Target: large ribosomal subunit protein bL9 from Candidatus Magasanikbacteria, possibly a single domain of it.
Target sequence: MKIILLQDVKKIGMKGEIKEVSDGHARNFLLPQNLAILATPKAVENFKKQMEAARQTAEKDLQATQNLASRLDGEEVRLKAKASKDGKLFGGISAAQIVAALNKKGFIILKNQIVIFEPIKTIGEHRVSVQLAHGLETEITILIDGE
Starting binder sequence: DELVFRSNLRLLFSKMEKVAEIAKENPDDPEIRKKAKEEFLDLFEDLKDLVKNYPKLFEKFKEKNPEEAKKFEELLKKYFKLFGVDYEEFLQ

Predicted starting complex, target first:
Amino acid sequence: MKIILLQDVKKIGMKGEIKEVSDGHARNFLLPQNLAILATPKAVENFKKQMEAARQTAEKDLQATQNLASRLDGEEVRLKAKASKDGKLFGGISAAQIVAALNKKGFIILKNQIVIFEPIKTIGEHRVSVQLAHGLETEITILIDGE
Amino acid sequence: DELVFRSNLRLLFSKMEKVAEIAKENPDDPEIRKKAKEEFLDLFEDLKDLVKNYPKLFEKFKEKNPEEAKKFEELLKKYFKLFGVDYEEFLQ
Repeated sequence: MKIILLQDVKKIGMKGEIKEVSDGHARNFLLPQNLAILATPKAVENFKKQMEAARQTAEKDLQATQNLASRLDGEEVRLKAKASKDGKLFGGISAAQIVAALNKKGFIILKNQIVIFEPIKTIGEHRVSVQLAHGLETEITILIDGE
Repeated sequence: DELVFRSNLRLLFSKMEKVAEIAKENPDDPEIRKKAKEEFLDLFEDLKDLVKNYPKLFEKFKEKNPEEAKKFEELLKKYFKLFGVDYEEFLQ
């Protein structure tokens, strides 16, 4: 009996492989547990179409993330905060404030994507990292002006 | 915007799953479980902000990806149960 594996199955094969297995193994284990489906010509065609669609979706998502990284790379975000005469901020700059400024510029960025390695407690230029999908990341510049 | 929104949504759930796995692998370590719960709640706040700030993009995601949207709802229920959080507040 030919089957299409829906997931990796030890000693049988990997997800997406078409395998010949015993009828008993298919009927009593693989098919009832949704580990495989029958490899009819229609099922094989549908599975190939689903795999190609998933691949194309993943490529589009990666490209969109790369475009986002390129748009963010070297981006400058200007924030105003109260500072002492020495240039020390009364409070540090939070990831939420950075996200709000990025969102105003049209970037869809979440707070957990902002990595601040050292607290931002002075006016001037600071760098932060932005973590993106697919293991991508980039740096932006935070410009703090005293008010 | 649609593609970036769904990538961020998927990234959040990937991070939530990793946090959930850490908690499951350390059932007898209260410090690890506490840290995992705190991280989960922080990720959940980002999820709420994403949906609240971009409601039209979220509706479009659900229309185009109904199976994945259902999977995400089921995952949230699992995470809320794992960490002892009332998931009904999110769904209402």
Every structure and every verdict on binding below is computed; no laboratory affinity measurement supports any of them.

Problem: The starting binder is the first parent. A mutant carries D1V in the loop before the first helix, with D42E and D46H in the second helix. Does the trio improve or impair predicted binding?

Solution: The mutant is predicted to impair binding severely. In the parent, Asp1 packs on the target's Ile108, Asp42 forms a salt bridge with the target's Lys111, and Asp46 packs on the target's Lys111 and Asn112 while hydrogen bonding to Asn112 and its backbone. The mutant has no reliable modelled pose, so its contacts cannot be read. Losing the negative charge of Asp46 beside Lys111 may hurt, but three mutations arrive together and none can be singled out. The parent stays.

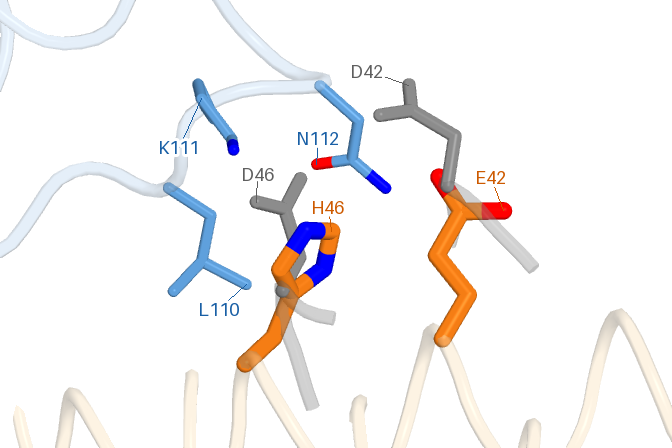
D46H and D42E near the target's Leu110, Lys111 and Asn112, with the old side chains in gray, the new ones in orange and the target's residues in blue. Throughout, dashed lines are the polar contacts of just the one model drawn; the discussion ignores those that don't recur across predictions.

Problem: D1S is now the only mutation, in the loop at the start of the binder. What does serine do here?

Solution: Predicted affinity decreases. The parent's Asp1 packs on the target's Ile108, whereas Ser1 makes only slight contact with it. Further along, the binder's Asp46 stops packing on the target's Asn112. Serine is smaller than aspartate, which probably leaves Ile108 less well covered. The parent is kept.

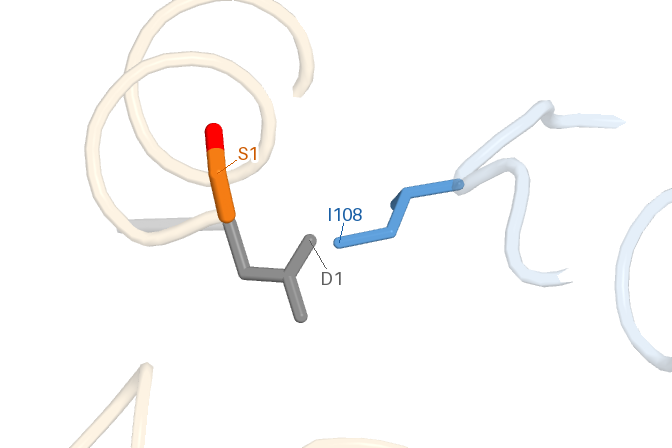
D1S beside the target's Ile108.

Problem: L11V shortens a greasy side chain in the first helix. Does position 11 tolerate the trim?

Solution: Binding is predicted to diminish sharply. Leu11 packs on the target's Gln113 in the parent, but the mutant's pose is too uncertain to show what Val11 touches. Valine's shorter side chain may reach the target less well, though that alone hardly accounts for so large a fall. The parent remains unchanged.

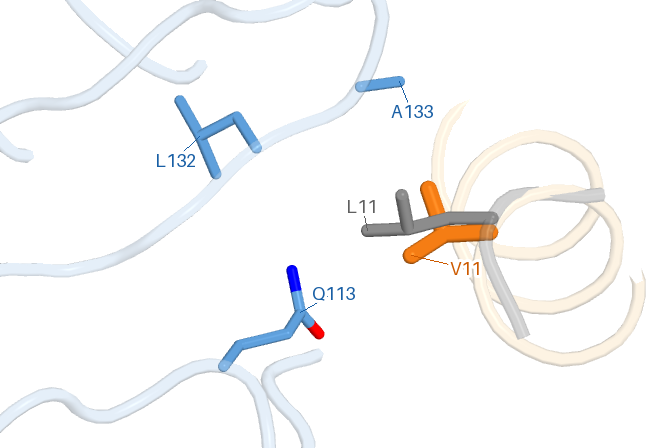
L11V near the target's Gln113, Leu132 and Ala133.

Problem: E45D, in the second helix, keeps the negative charge and shortens the side chain. Is there any effect?

Solution: The mutant is predicted to improve binding and becomes the parent. Glu45 has no lasting contact with the target, and Asp45 gains only a slight one with the target's Lys111. Nearby, the binder's Asp46 now also packs on the target's Leu110, while Asp42 loses its salt bridge with Lys111. With one contact gained and another lost, the contacts do not clearly explain the improvement.

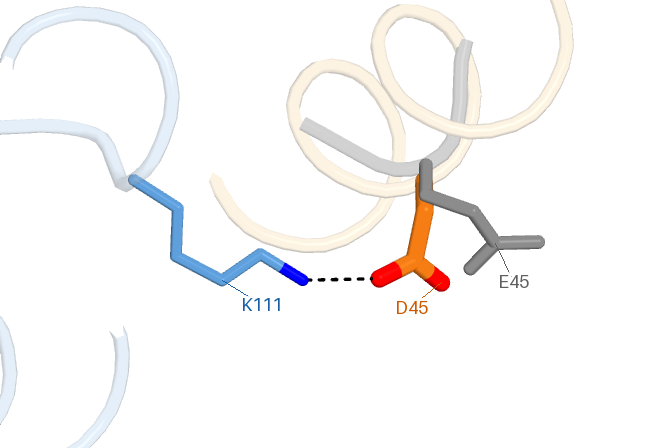
E45D beside the target's Lys111.

Problem: On the parent with Asp45, L12E puts a charged side chain in the first helix in place of a greasy one. How does it fare?

Solution: It is predicted to impair binding severely. Leu12 packs on the target's Leu110 in the parent, and the mutant has no dependable pose to compare. A likely reason is that a negative charge is a poor partner for a greasy leucine. The parent carries on.

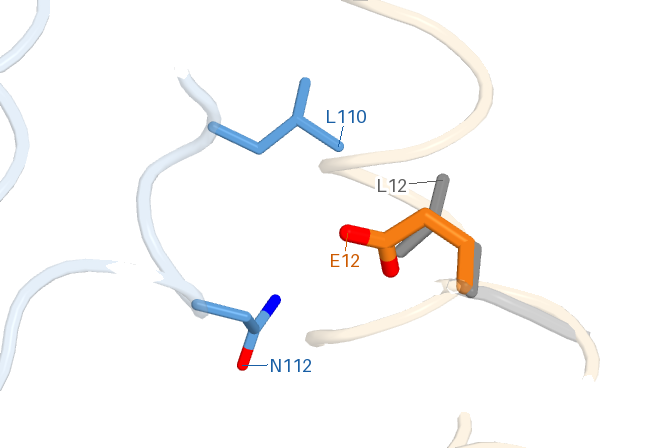
L12E, with the variant laid onto the earlier design's pose, near the target's Leu110 and Asn112.

Problem: Three mutations come together: N8R and K15R in the first helix, and D46H in the second. Do they help or harm?

Solution: Predicted affinity decreases steeply. In the parent, Asn8 hydrogen bonds to the backbone of the target's Ile108 and packs on Leu110, while Lys15 has only a passing contact with Asn112. Asp46 packs on the target's Leu110, Lys111 and Asn112, and hydrogen bonds to Asn112 and to the backbone of Lys111 and Asn112. No trustworthy pose shows what replaces these contacts. Arginine is much bulkier than asparagine, which may matter at position 8, but the group cannot be untangled. The parent stands.

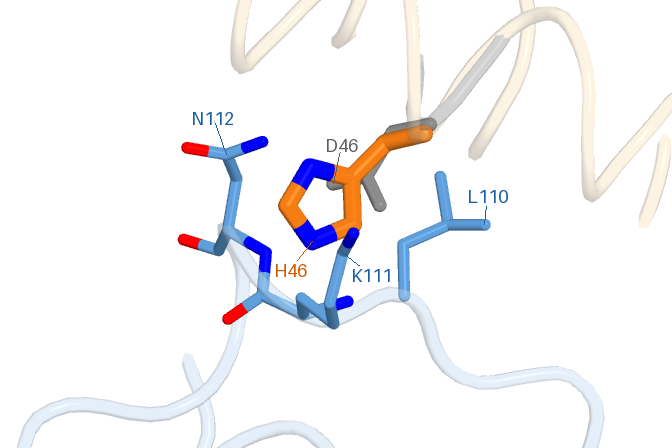
D46H, with the variant laid onto the earlier design's pose, near the target's Leu110, Lys111 and Asn112.

Problem: R6K swaps one positive side chain for another in the first helix. Are the two interchangeable?

Solution: Not according to the prediction, which has the mutant impair binding. Yet Arg6 and Lys6 both form a salt bridge with the target's Asp61, so the listed contacts do not explain the loss. Arginine spreads its charge over a larger group that can form more hydrogen bonds, and this may be what lysine lacks. The parent is retained.

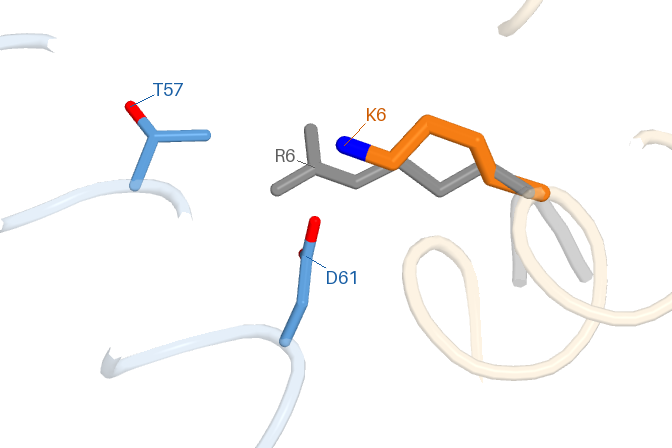
R6K near the target's Thr57 and Asp61.

Problem: A mutant combines L11K in the first helix, D42E in the second and Y54F in the loop that follows. What is the net effect?

Solution: The set is predicted to diminish binding. Leu11 lightly touches the target's Gln113, Leu132 and Ala133, and Lys11 holds no steady contact. Glu42 gains a salt bridge with the target's Lys111, where Asp42 only brushes Asn112. Tyr54 packs on the target's Ile108, and Phe54 adds Asn103 and Gly106. Elsewhere the binder's Asp1, Val4 and Asn53 gain contacts with the target's Arg71, Ile108 and Asn103. Against that, Arg10 loses its salt bridge with the target's Asp61, and Asp46 loses its packing on Leu110 and its hydrogen bond to the backbone of Lys111. Those losses may outweigh the gains, but no single mutation can be blamed. The parent does not change.

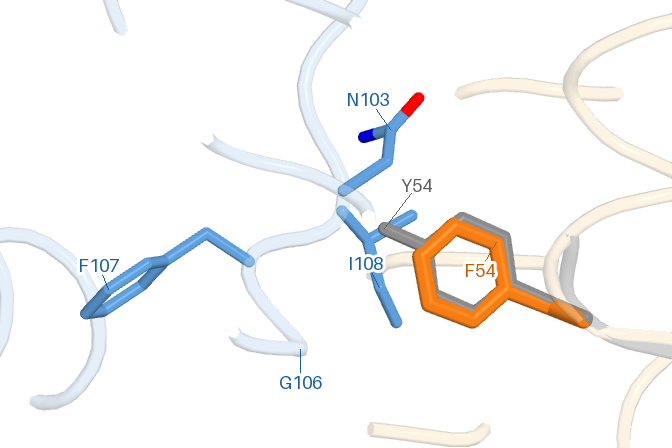
Y54F, with the old binder laid onto the new pose, near the target's Asn103, Gly106, Phe107 and Ile108.

Problem: L50W places a large aromatic side chain near the end of the second helix. Does the extra size pay?

Solution: Predicted affinity decreases, even though contacts increase. Leu50 packs on the target's Leu110, and Trp50 packs on both Ile108 and Leu110. The binder's Leu11 packs on the target's Gln113, Lys15 hydrogen bonds to Gln131, and Asp42 regains its salt bridge with Lys111. The contacts therefore do not explain the result; tryptophan's bulk may carry a cost they do not show. The parent holds its place.

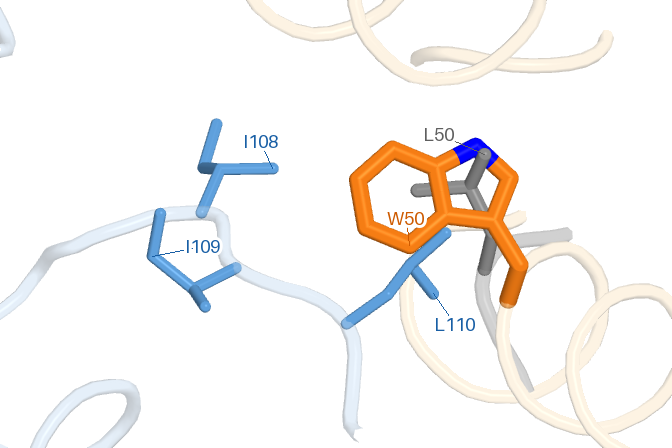
L50W near the target's Ile108, Ile109 and Leu110.

Problem: The same position now receives isoleucine, as L50I. Does this gentler change matter?

Solution: Predicted binding is essentially unchanged, so the parent stays. Ile50 packs on the target's Leu110 just as Leu50 does. Elsewhere the binder's Lys15 gains a hydrogen bond to the target's Gln131, while Leu12 loses its packing on Leu110. Leucine and isoleucine are equally greasy and alike in size, which probably explains the even result.

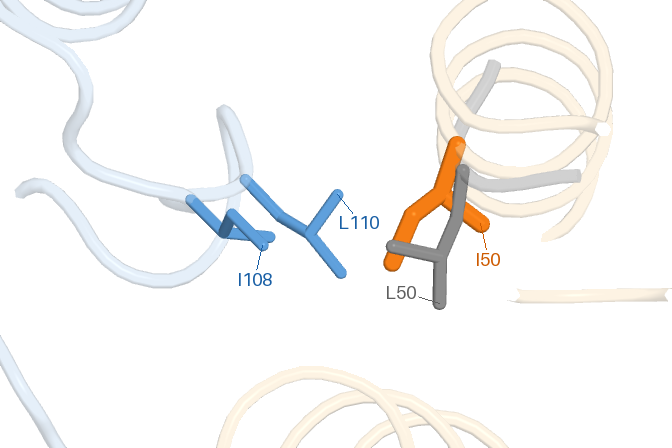
L50I near the target's Ile108 and Leu110.

Problem: L11Q gives position 11, in the first helix, a polar but uncharged side chain. What follows?

Solution: The mutant is predicted to boost binding, and it becomes the parent. Leu11 makes only light contact with the target's Gln113, Leu132 and Ala133. Gln11 hydrogen bonds to Gln113 and packs on Ala133, and the binder's Val4 now packs on the target's Ile108. The likely advantage is that glutamine's side chain can hydrogen bond, which leucine's cannot.

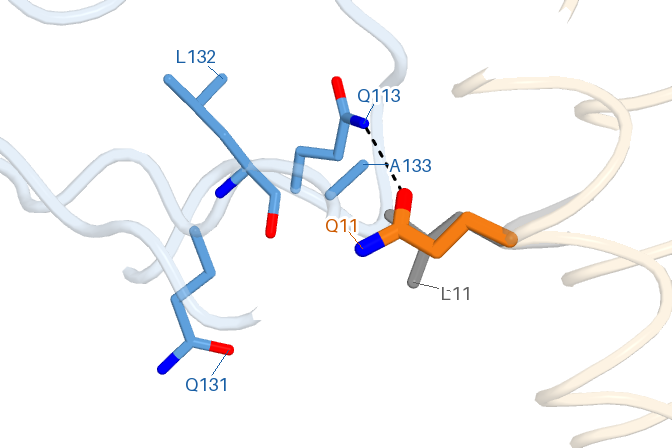
L11Q near the target's Gln113, Gln131, Leu132 and Ala133.

Problem: With Asp45 and Gln11 in the parent, N8Q lengthens an amide side chain in the first helix. Is the longer version as good?

Solution: It is predicted to impair binding severely. Asn8 hydrogen bonds to the backbone of the target's Ile108 and to Gln113, and packs on Leu110. Gln8 keeps both hydrogen bonds but loses the packing. The binder's Asp1 also leaves the target's Ile108, and Leu3 leaves Lys60 and Ala64. New contacts from Ser7 to the target's Asp61 and Thr65, and from Tyr54 to Asn103, do not make up for this in the prediction. The longer side chain may disturb its neighbours. The parent is kept.

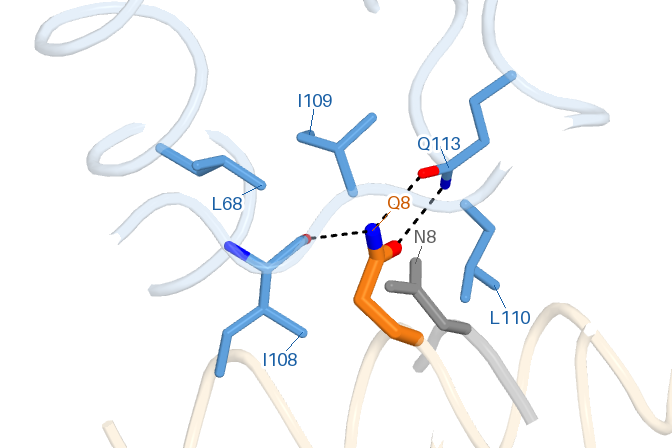
N8Q near the target's Leu68, Ile108, Ile109, Leu110 and Gln113.

Problem: L3E and V4I sit at the start of the first helix, and E63K lies in the third. What does the combination do?

Solution: It is predicted to improve binding and becomes the parent. Leu3 packs on the target's Lys60 and Ala64, and Glu3 adds Asp61. Val4 packs on the target's Leu68 and Ile108, while Ile4 also reaches Ala64 and Thr65. The binder's Ser7 gains packing on the target's His134. Position 63 has no steady target contact before or after. Isoleucine's larger greasy surface may contribute, but the three mutations are never separated.

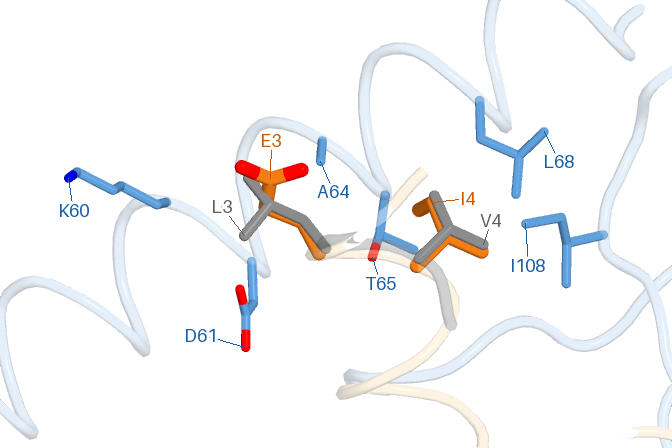
V4I and L3E near the target's Lys60, Asp61, Ala64, Thr65, Leu68 and Ile108.

Problem: On this new parent, N8Q returns alongside K34R in the second helix and F58W in the third. How does the set perform?

Solution: Predicted affinity decreases. Gln8 again keeps its hydrogen bonds to the target's Gln113 and the backbone of Ile108, and again loses Leu110. The binder's Glu3 gives up its packing on the target's Lys60, Asp61 and Ala64, while Ser7 gains a hydrogen bond to Thr65. Positions 34 and 58 have no steady target contact in either design, so the visible losses lie around position 8. That is suggestive, not proof. The parent stays.

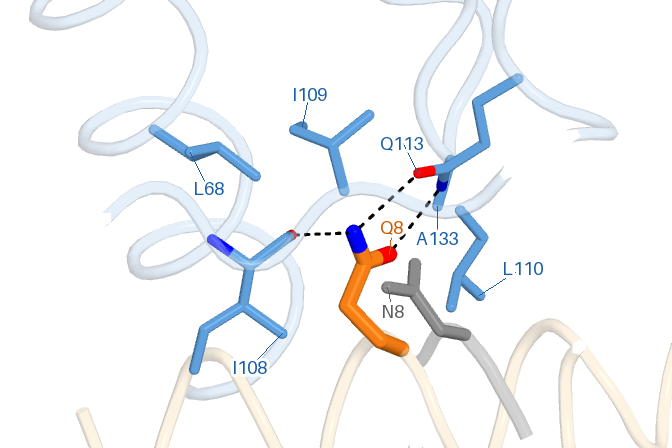
N8Q near the target's Leu68, Ile108, Ile109, Leu110, Gln113 and Ala133.

Problem: N8Q is now tested alone on the same parent. Does it behave differently without company?

Solution: It is still predicted to diminish binding, and the contact changes are the same: packing on the target's Leu110 is lost, Glu3 loses its three partners, and Ser7 gains Thr65. This mutation is therefore enough by itself to lower the prediction. Glutamine's extra length is the probable cause, since the amide group is unchanged. The parent remains.

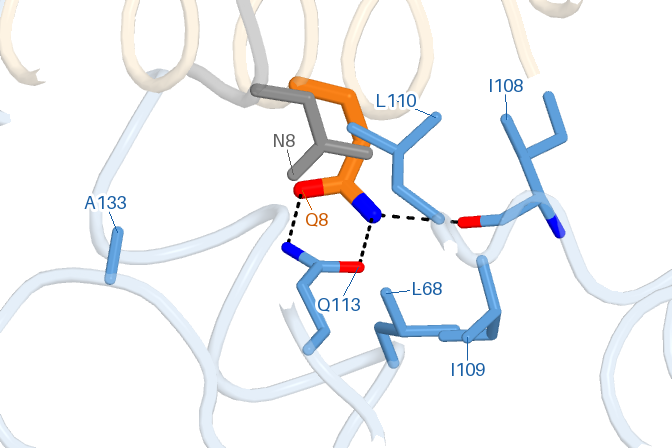
N8Q as a single mutation, near the target's Leu68, Ile108, Ile109, Leu110, Gln113 and Ala133.

Problem: D46H, seen earlier only in groups, is now made alone in the second helix. What does it do by itself?

Solution: Binding is predicted to fall dramatically. Asp46 packs on the target's Leu110 and Lys111, and hydrogen bonds to Asn112 and to the backbone of Lys111 and Asn112. With His46 the model settles on no reliable pose. Histidine lacks aspartate's negative charge, which probably suits the neighbouring Lys111. The parent is unchanged.

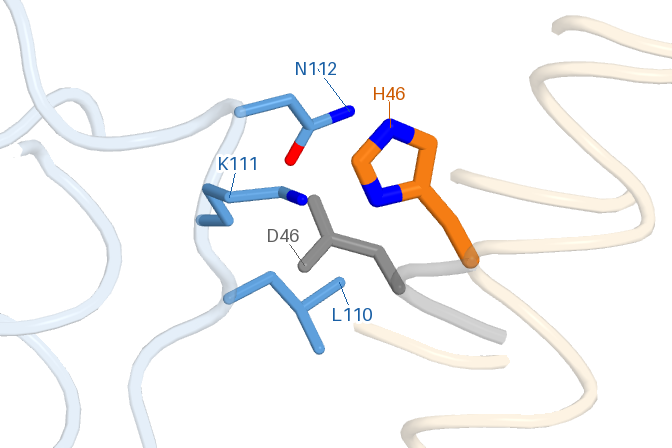
D46H as a single mutation, near the target's Leu110, Lys111 and Asn112.

Problem: One helical turn further on, D49N removes a negative charge while barely altering size. Does the charge count here too?

Solution: Apparently not: predicted affinity stays about level. Asp49 only grazes the target's Lys111, and Asn49 has no steady contact, so there is little to lose. The parent is kept.

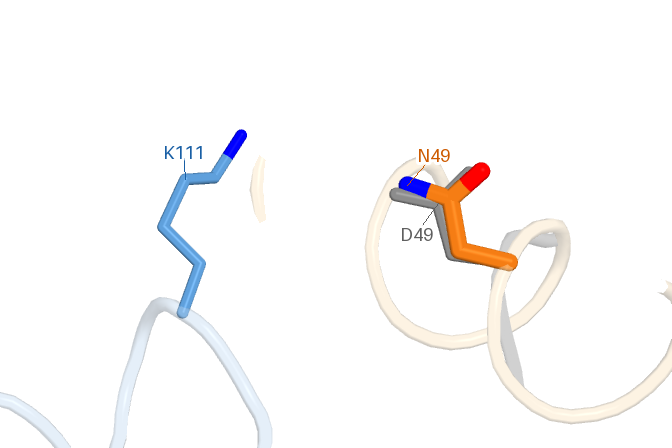
D49N beside the target's Lys111.

Problem: N8Q appears with V19L in the first helix and K60A in the binder's third helix. Do the companions alter the picture?

Solution: The mutant is predicted to impair binding. Gln8 keeps its two hydrogen bonds and loses the target's Leu110, and the binder's Glu3 again leaves the target's Lys60, Asp61 and Ala64. Ser7 and Tyr54 gain hydrogen bonds to the target's Thr65 and Asn103. Binder positions 19 and 60 have no steady target contact before or after. N8Q alone already lowers the prediction, so the companions at least do not rescue it. The parent stands.

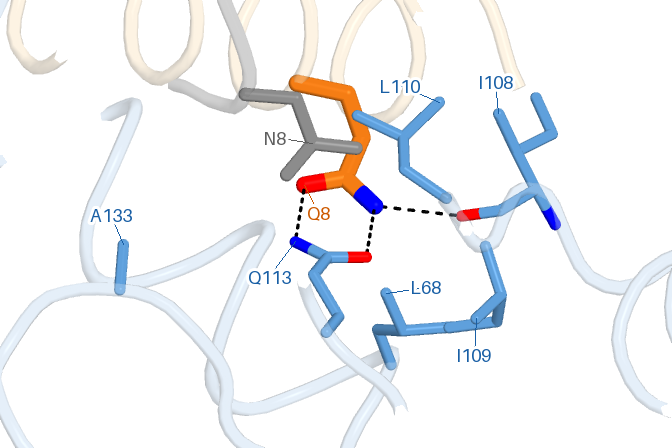
N8Q, from the mutant that also carries V19L and K60A, near the target's Leu68, Ile108, Ile109, Leu110, Gln113 and Ala133.

The overall best is therefore the parent carrying E45D, L11Q, L3E, V4I and E63K, predicted to bind far better than the starting binder.
Final binder sequence: DEEIFRSNLRQLFSKMEKVAEIAKENPDDPEIRKKAKEEFLDLFDDLKDLVKNYPKLFEKFKKKNPEEAKKFEELLKKYFKLFGVDYEEFLQ

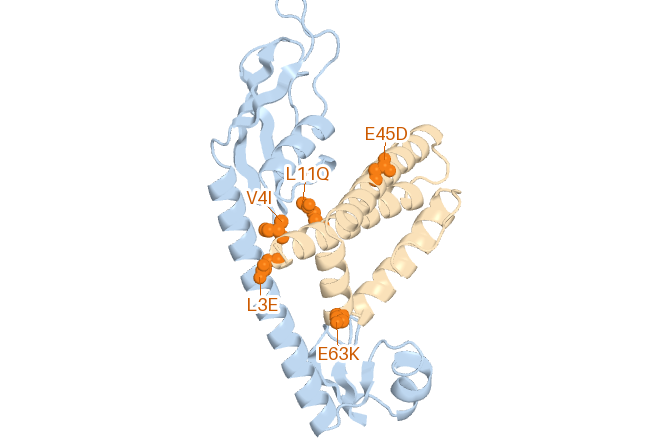
The whole final complex, with the target in pale blue, the binder in pale orange, and the side chains that differ from the start as orange spheres.

What does this target want from a binder? The predictions favor a first helix with a mixed face. Position 12 needs a greasy side chain against the target's Leu110, and glutamate should be avoided there. Position 8 wants compact asparagine, since glutamine lowers the prediction each time. Position 11 favors glutamine, which can hydrogen bond to Gln113; valine does badly, and lysine appears only in a losing group. Position 6 favors arginine over lysine near Asp61. At the start of the chain, aspartate is preferred to serine against Ile108. Glutamate at 3 and isoleucine at 4 look favorable, but they are tested only together and with E63K.

In the second helix, aspartate at position 46 is the key feature beside Lys111 and Asn112, and histidine should be avoided. Aspartate also does better than glutamate at 45, for reasons the contacts leave open. Position 50 accepts leucine or isoleucine against Leu110, but not tryptophan. Position 49 tolerates losing its charge. The swaps at 42 and 54 are tested only within losing groups, so they remain undecided.